# Design review: a minibinder against an Apea-like HEPN domain-containing protein

The target was an Apea-like HEPN domain-containing protein from an Omnitrophica bacterium.

Target sequence: MTFLNEIYGTYRQVARFLTEMDATKGETHQLNSGRMSELNDYAYFILLFGQLEDFVNRKYEETIGQWDDPFEVTAFAHRVNLLYDQESEVTESILFYYDIRCDIAHGYAASGRLHKGIQISDVYEDIRVIVSGHA

Starting binder sequence: MSFFDQVREVLREALALLERAHFDDEKTRRWNRHVLMKIRAFLAAGERATLHDVQRVYFLAKRFAEERLDPRRYPAAGELARLVERLKRLLDAQ

Predicted structure:
């Protein structure tokens, strides 16, 4: 069981608990349950993306990075473009999620603009396929 | 006409719409490419596509239309919203 699967398994239990809390109307304050779910999704997105980022960086170091100038800093997006075909579905998925992760890290998640379309189950499945390799 | 045939018809219309659309900013273009990729993957699955696959593409398209596309800036926003509503009606009938 990879750390990826542990993160997702934990996400599912917490998300279920938040849903059950929302369903118990009148026993608790309902005002924050939708917001709590949004913040929970952002937190688990960051954890899941961290596993993808770690995988990409390890794969880069194992292949291309052994040839790098030790004084050169290579941005993550450049590593992705060097590891994968720039027009591949893998590249598109990684860079799509990376853009969202950067917005969250810069505090833009509070605006709600970029991240409401993200289903954590889809994020997990896309990452799992990438890190397990192509068929 | 089956449920999945009707979904594919709507998604082909969405594909054609989004392939011809022009967006001013890189983040919106990135979202568009991602949505296009998921629609293409759904259509390529053909008879292997499941109800769960329909739900996933529907939610992605819905969020793109509602949260990312400004209808004042992009004619495609209203057109996509109508296609998303057609998908919703098909899903609700299941």
């Amino acid at each position: 069981m990879t750390f990826l699967n542990e993160i997702y398994g934990t996400y599912r239990q917490v998300a279920r608990f938040l849903t059950e809390m929302d369903a118990t109307k009148g026993e608790t304050h309902q005002l924050n349950s939708g917001r709590m779910s949004e913040l929970n999704d952002y937190a688990y997105f960051i954890l899941l993306f961290g596993q993808l980022e770690d995988f990409v960086n390890r794969k880069y170091e194992e292949t291309i990075g052994q040839w790098d100038d030790p004084f050169e800093v290579t941005a993550f997006a450049h590593r992705v473009n060097l590891l994968y075909d720039q027009e591949s579905e893998v590249t598109e998925s990684i860079l799509f999620y990376y853009d969202i992760r950067c917005d969250i890290a810069h505090g833009y998640a509070a605006s709600g603009r970029l991240h409401k379309g993200i289903q954590i189950s889809d994020v997990y499945e896309d990452i799992r396929v990438i890190v397990s390799g192509h068929a | 006409m089956s449920f999945f045939d009707q979904v594919r018809e709507v998604l082909r219309e969405a594909l054609a719409l989004l392939e011809r659309a022009h967006f001013d900013d890189e983040k919106t273009r990135r979202w568009n490419r991602h949505v296009l990729m998921k629609i293409r993957a759904f259509l390529a699955a053909g008879e292997r596509a499941t109800l769960h696959d329909v739900q996933r593409v529907y939610f992605l398209a819905k969020r793109f239309a509602e949260e990312r596309l400004d209808p004042r800036r992009y004619p495609a926003a209203g057109e996509l919203a109508r296609l998303v509503e057609r998908l919703k009606r098909l899903l609700d009938a299941q």

All structures and outcomes here were predicted rather than measured, and real binding may differ.

## 1. M37I

M37, on binder helix 2, rested against target E89 and E92 and was changed to isoleucine. The bottom line on M37I was about the same predicted binding, so the starting design remained the template. I37 touched the same glutamates, suggesting that a shorter hydrophobic side chain sufficed. Elsewhere, binder K27 lost its salt bridge to target D99.

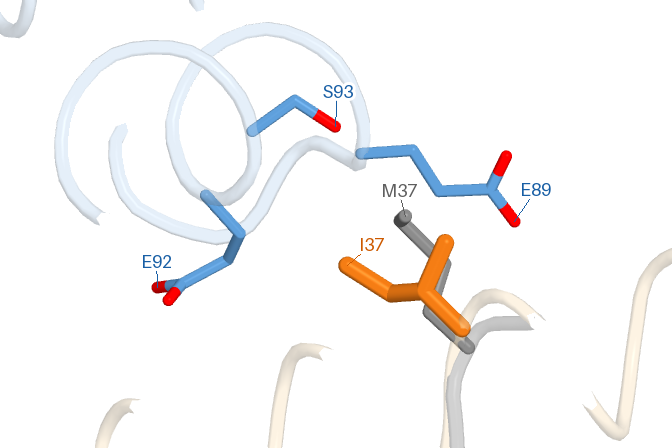
M37I beside target E89, E92 and S93, with the old side chain gray, the new one orange and target residues blue. Throughout, dashed lines are the polar contacts of just the one model drawn; the text follows the consensus of the predictions, so the two can differ.

## 2. M37Y and R56K

Tyrosine replaced M37 beside target E89 and E92, while lysine replaced R56, a helix 3 residue salt-bridged to target D122. Against the template, the pair likely lost heavily on binding. No reliable complex emerged. The ring may have been too bulky, but the lysine could also have contributed.

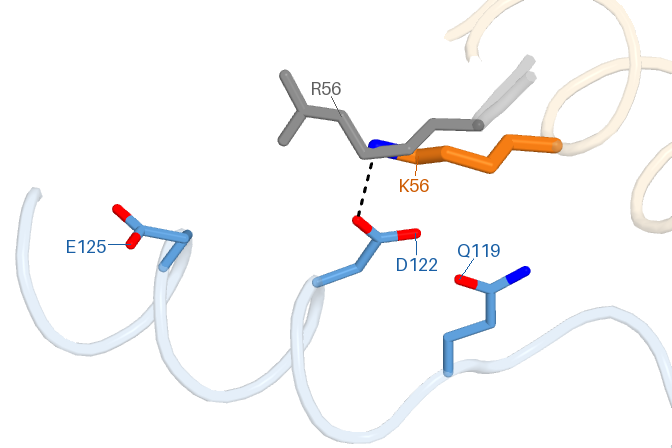
R56K with target Q119, D122 and E125.

## 3. K38V and F59M

K38 on helix 2, which formed a salt bridge with target D126, became valine. F59 on helix 3, which grazed target Q119, became methionine. Compared with the template, this design was predicted to reduce affinity. Its placement was uncertain. Valine cannot pair with a carboxylate, a plausible cost, although neither mutation was tested alone.

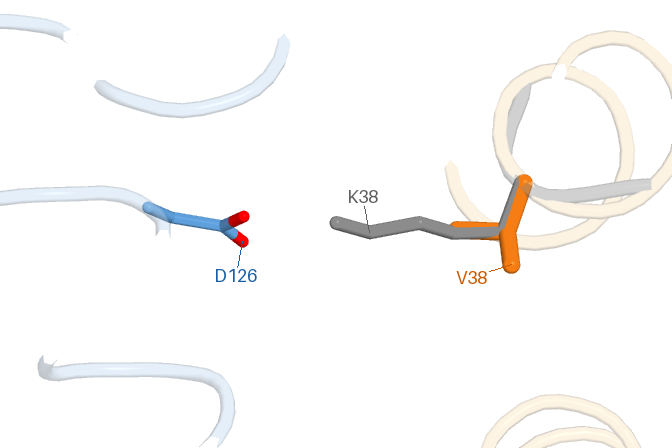
K38V near target D126, with the variant laid onto the template's pose.

## 4. R63E

R63 on helix 3 hydrogen-bonded to the backbone of target K116 and lay against G117. With glutamate there, the upshot was better predicted binding, and this design became the template. The binder shifted, and E63 contacted target G117 and hydrogen-bonded to its backbone. Binder E67 gained contact with target R113, while binder K27 lost its bridge to target D99. A negative charge probably suited this target loop, which carries the positive R113 and K116.

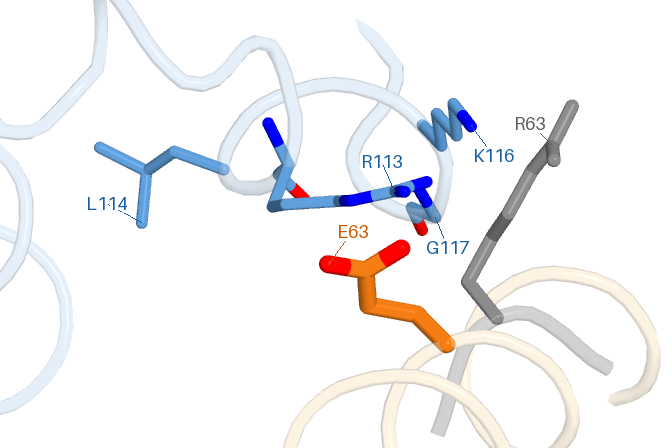
R63E with target R113, L114, K116 and G117.

## 5. R30I and E63V

R30 on helix 2 bridged target E92 and D99 and lay across L95 and F96. It became isoleucine, while E63, bonded to target G117, became valine. The bottom line was far poorer predicted binding. The binder could not be placed with confidence, perhaps because both helices had given up polar contacts.

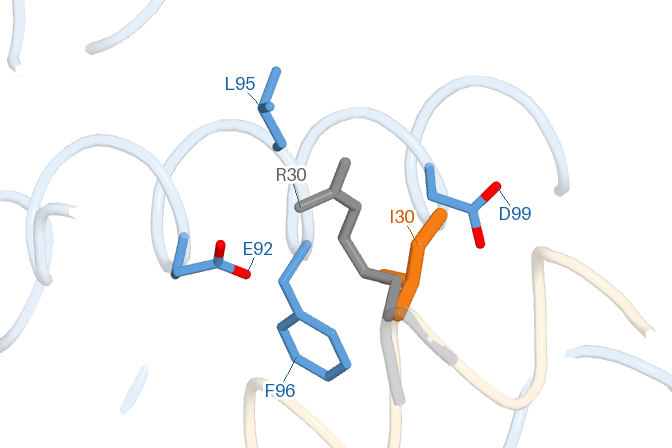
R30I with target E92, L95, F96 and D99.

## 6. M37E and R68N

Glutamate replaced M37 next to target E89 and E92, and asparagine replaced R68, a helix 3 residue that only brushed target L114. Against the template, this design likely lost by a wide margin. It gave no dependable pose. Repulsion between E37 and the target glutamates was a reasonable suspect, though R68N was not ruled out.

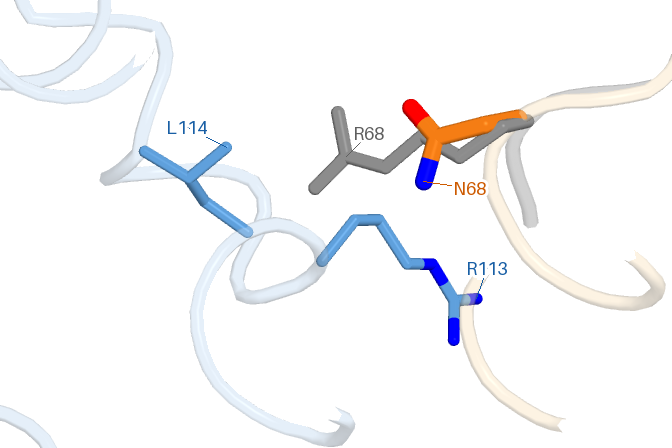
R68N near target R113 and L114, with the variant laid onto the template's pose.

## 7. R30E

This mutation reversed the charge of R30, the partner of target E92, D99, L95 and F96. Compared with the template, R30E was predicted to reduce affinity sharply. No convincing binding mode remained. As a single mutation, it showed that position 30 mattered, probably because an acid there would repel the carboxylates that arginine had paired with.

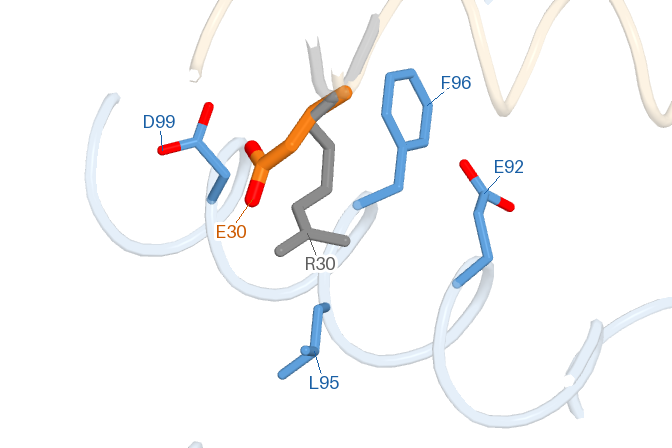
R30E with target E92, L95, F96 and D99.

## 8. E63M

Methionine replaced E63, which touched target G117 and hydrogen-bonded to its backbone. The variant came out as a weaker binder in the prediction. M63 lay against target K116 and G117 without the hydrogen bond, and binder E67 lost contact with target R113. Nonpolar contact seemed a poor substitute for a carboxylate beside this basic loop.

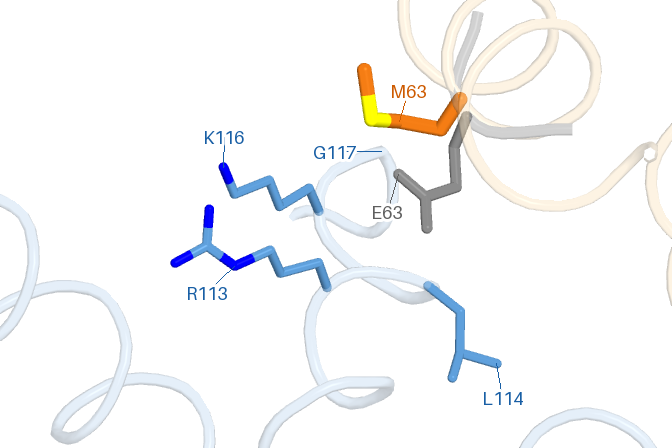
E63M with target R113, L114, K116 and G117.

## 9. H34F and M37I

H34 on helix 2, which touched target F96 and made a backbone hydrogen bond with E92, became phenylalanine. M37, against target E89 and E92, again became isoleucine. The bottom line was improved predicted binding, and both mutations entered the template.

F34 nestled against target S93, F96 and Y97, while I37 kept the methionine's partners. Because M37I alone had been neutral on an earlier template, H34F was the likelier source of the gain, plausibly by fitting a nonpolar ring to an aromatic patch.

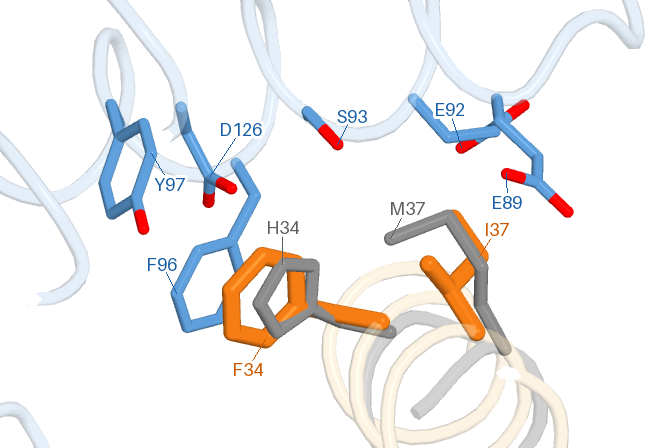
H34F and M37I with target E89, E92, S93, F96, Y97 and D126.

## 10. K27H

K27 on helix 2, salt-bridged to target D103, became histidine. Against the template, K27H likely tied on binding, and it was not kept. H27 only skimmed target D99 and D103, but binder W31 reached target H115 and binder E63 bonded to the backbone of target K116. The salt bridge may have been dispensable, or these gains may have offset it.

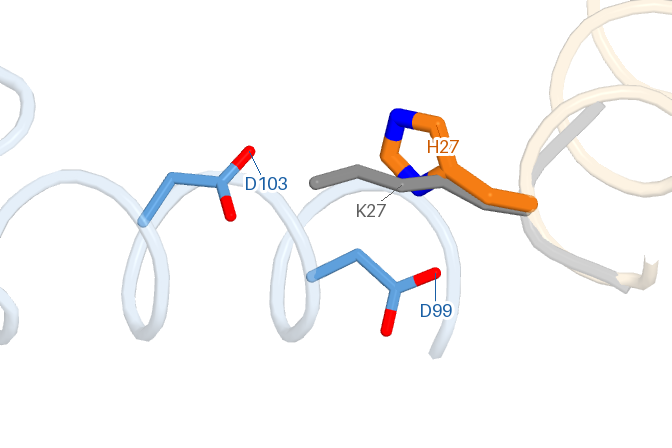
K27H with target D99 and D103.

## 11. F34R and E63D

Arginine replaced F34 against target S93, F96 and Y97, and aspartate replaced E63 against target G117. Compared with the template, the pair was predicted to reduce affinity greatly.

R34 hydrogen-bonded to target S93 and Y97, touched F96 and bridged D126, while D63 bonded to the target's G117 backbone. However, binder K38 lost its own bridge to D126, and binder I37 left target E92. The new polar contacts may not have repaid the loss of the aromatic ring and the neighbouring interactions.

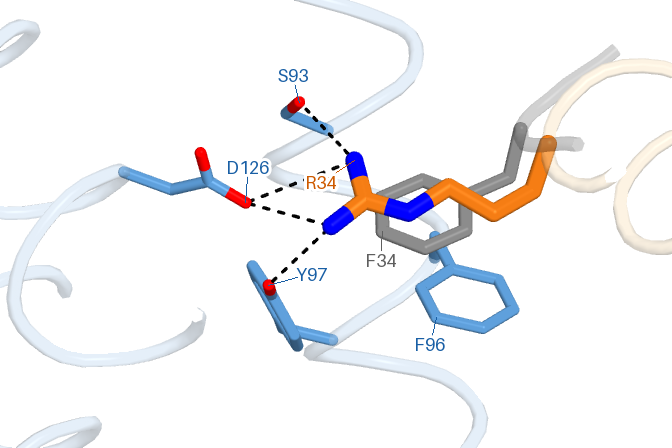
F34R with target S93, F96, Y97 and D126.

## 12. R56N and R68I

R56, which hydrogen-bonded to target S121 and lay against D122 in a salt bridge, became asparagine. R68, by now bonded to the backbone of target R113, became isoleucine. The upshot was a variant expected to bind better, and it became the template.

N56 rested on target Q119, I68 lightly touched target H115, and binder H52 picked up a hydrogen bond to S121. These contacts did not readily explain the gain. Less positive charge near the basic loop may have helped, but neither mutation could be credited separately.

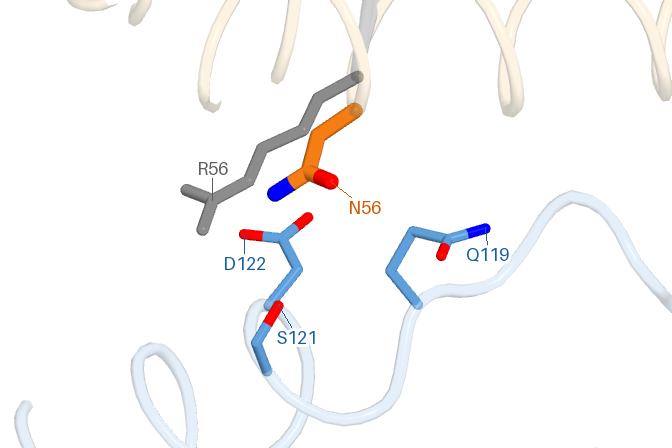
R56N with target Q119, S121 and D122.

## 13. I37S and L60F

Serine replaced I37 against target E89 and E92. Phenylalanine replaced L60 on helix 3, which scarcely reached target G117 and I118. The bottom line was much poorer modelled binding. With no trustworthy complex to inspect, lost packing at binder position 37 and crowding at 60 both remained possible causes.

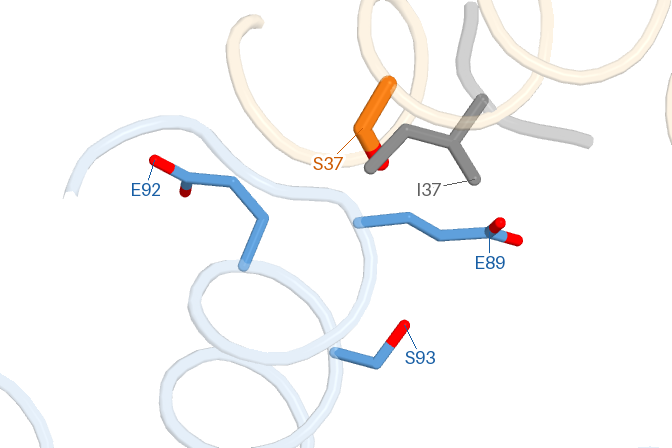
I37S with target E89, E92 and S93.

## 14. R30P and E63D

R30, spanning target E92, L95, F96 and D99, became proline, and E63, now against target H115 and G117, became aspartate. Against the template, this design likely lost on binding.

P30 kept only marginal contact with target F96, and binder I37 lost target E92. D63 retained its loop contacts and added a bond to the G117 backbone, while binder I68 settled against target H115. The missing arginine contacts and proline's tendency to disturb helices were plausible causes, though E63D was not isolated.

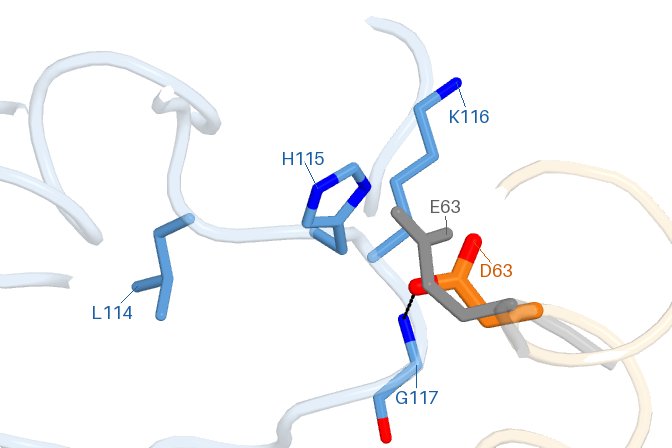
E63D with target L114, H115, K116 and G117.

## 15. K38H

Histidine replaced K38, the salt-bridge partner of target D126. Compared with the template, K38H was predicted to reduce affinity. H38 hydrogen-bonded to D126 and touched target D122. Binder N56 and E63 gained hydrogen bonds to target S121 and G117 respectively, while binder R30 lost target L95. A mostly neutral histidine apparently could not replace lysine's charge.

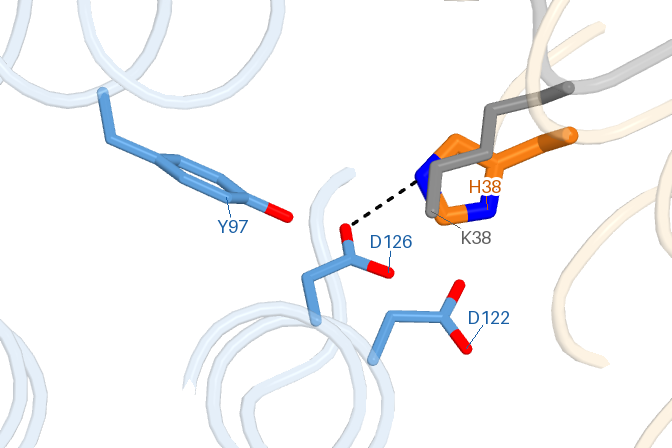
K38H with target Y97, D122 and D126.

## 16. R30K and L60Q

Lysine replaced R30 at target E92, L95, F96 and D99, and glutamine replaced L60 at the fringe of target G117 and I118. The resulting variant was expected to bind far worse. Its docking was unresolved. Lysine may have lacked the reach and broad head group to span both acids, although a polar residue at binder position 60 could also have hurt.

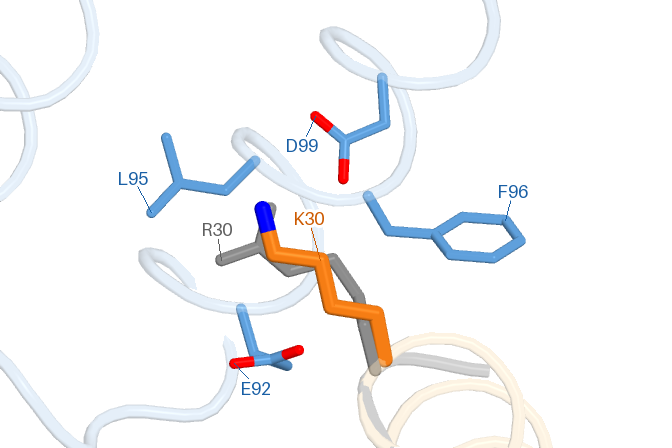
R30K near target E92, L95, F96 and D99, with the variant laid onto the template's pose.

## 17. F34R and E63Q

F34, on target S93, F96 and Y97, again became arginine, while E63, on target H115 and G117, became glutamine. The bottom line was far poorer computed binding. The binder took a different pose, with R34 engaging target S93, F96 and D126, and Q63 moving to target E92. A second large loss with F34R suggested that the ring mattered, but both designs also altered position 63.

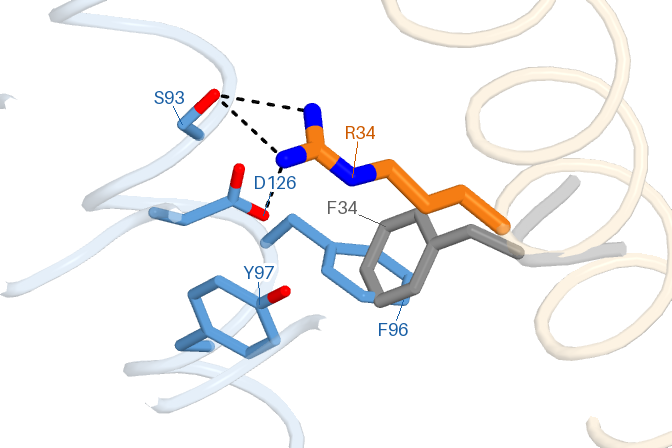
F34R near target S93, F96, Y97 and D126, with the old binder laid onto the new pose.

## 18. R30W and N56H

Tryptophan replaced R30, which bridged target E92 and D99 across L95 and F96, and histidine replaced N56 beside target Q119. Against the template, the pair likely lost badly on binding.

W30 touched target E92 and L95 without salt bridges. H56 kept Q119 and hydrogen-bonded to target D122, but binder H52 lost its bond to target S121. Binder K27 regained target D99 and binder I68 contacted target H115. Bulk probably could not stand in for arginine's charge, though N56H may have shared the blame.

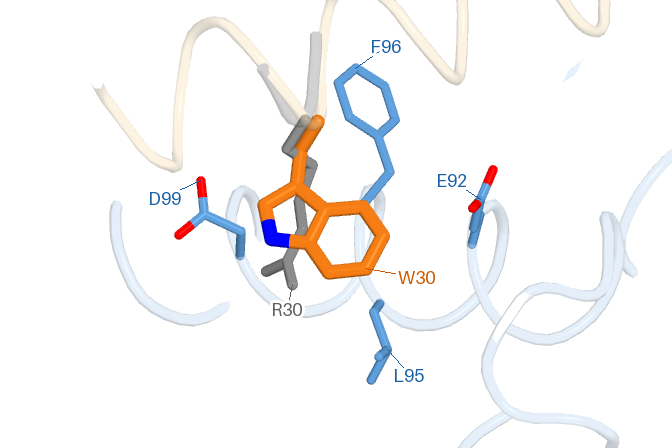
R30W with target E92, L95, F96 and D99.

## 19. E67I

E67 on helix 3, salt-bridged to target R113, became isoleucine. Compared with the template, E67I was predicted to roughly preserve affinity, and it was not adopted. I67 made no consistent target contact, suggesting that this bridge contributed little.

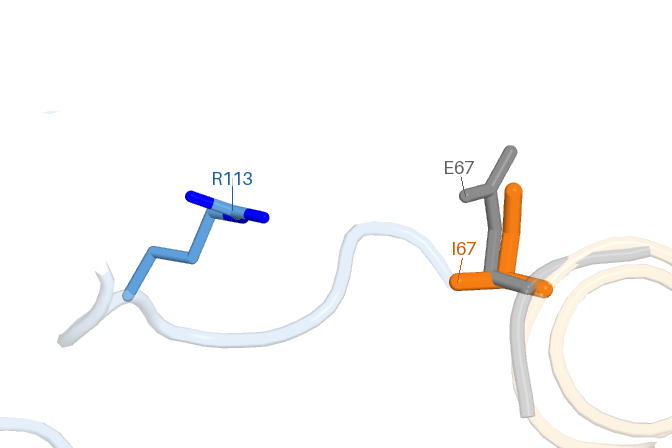
E67I with target R113.

## The best design and what the predictions favored

Design 12 was the best overall, with far better predicted binding than the start. It carried H34F, M37I, R56N, R63E and R68I.

Final binder sequence: MSFFDQVREVLREALALLERAHFDDEKTRRWNRFVLIKIRAFLAAGERATLHDVQNVYFLAKEFAEEILDPRRYPAAGELARLVERLKRLLDAQ

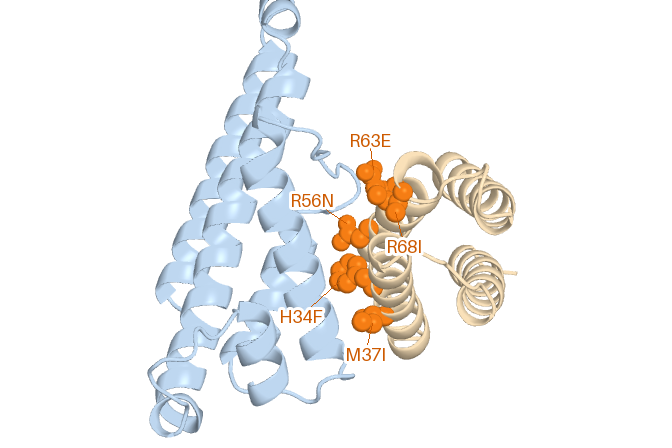
The final complex, with the target pale blue, the binder pale orange and side chains that differ from the start as orange spheres.

In the confidently modelled final interface, binder helix 2 combined hydrophobic packing with positive charges facing target acids. The predictions favored arginine at 30 between target E92 and D99, phenylalanine at 34 against target S93, F96 and Y97, and lysine at 38 for target D126. Isoleucine or methionine served at 37, against target E89 and E92. Binder W31, on target F96, H115 and I118, and binder R33, bridging target E92, were never varied.

On helix 3, the predictions favored glutamate over arginine or methionine at 63, beside target H115 and G117. They also preferred N56 and I68, taken together, to the original arginines. Binder H52 and F59 added contacts with target S121 and G117 respectively, while binder positions 27 and 67 each tolerated a substitution.

The predictions argued against replacing R30, F34 or K38, and against tyrosine, glutamate or serine at 37, although much of that evidence came from paired mutations. Extra hydrogen bonds did not rescue predicted binding in designs that gave up the aromatic ring at 34 or the charge at 30 or 38.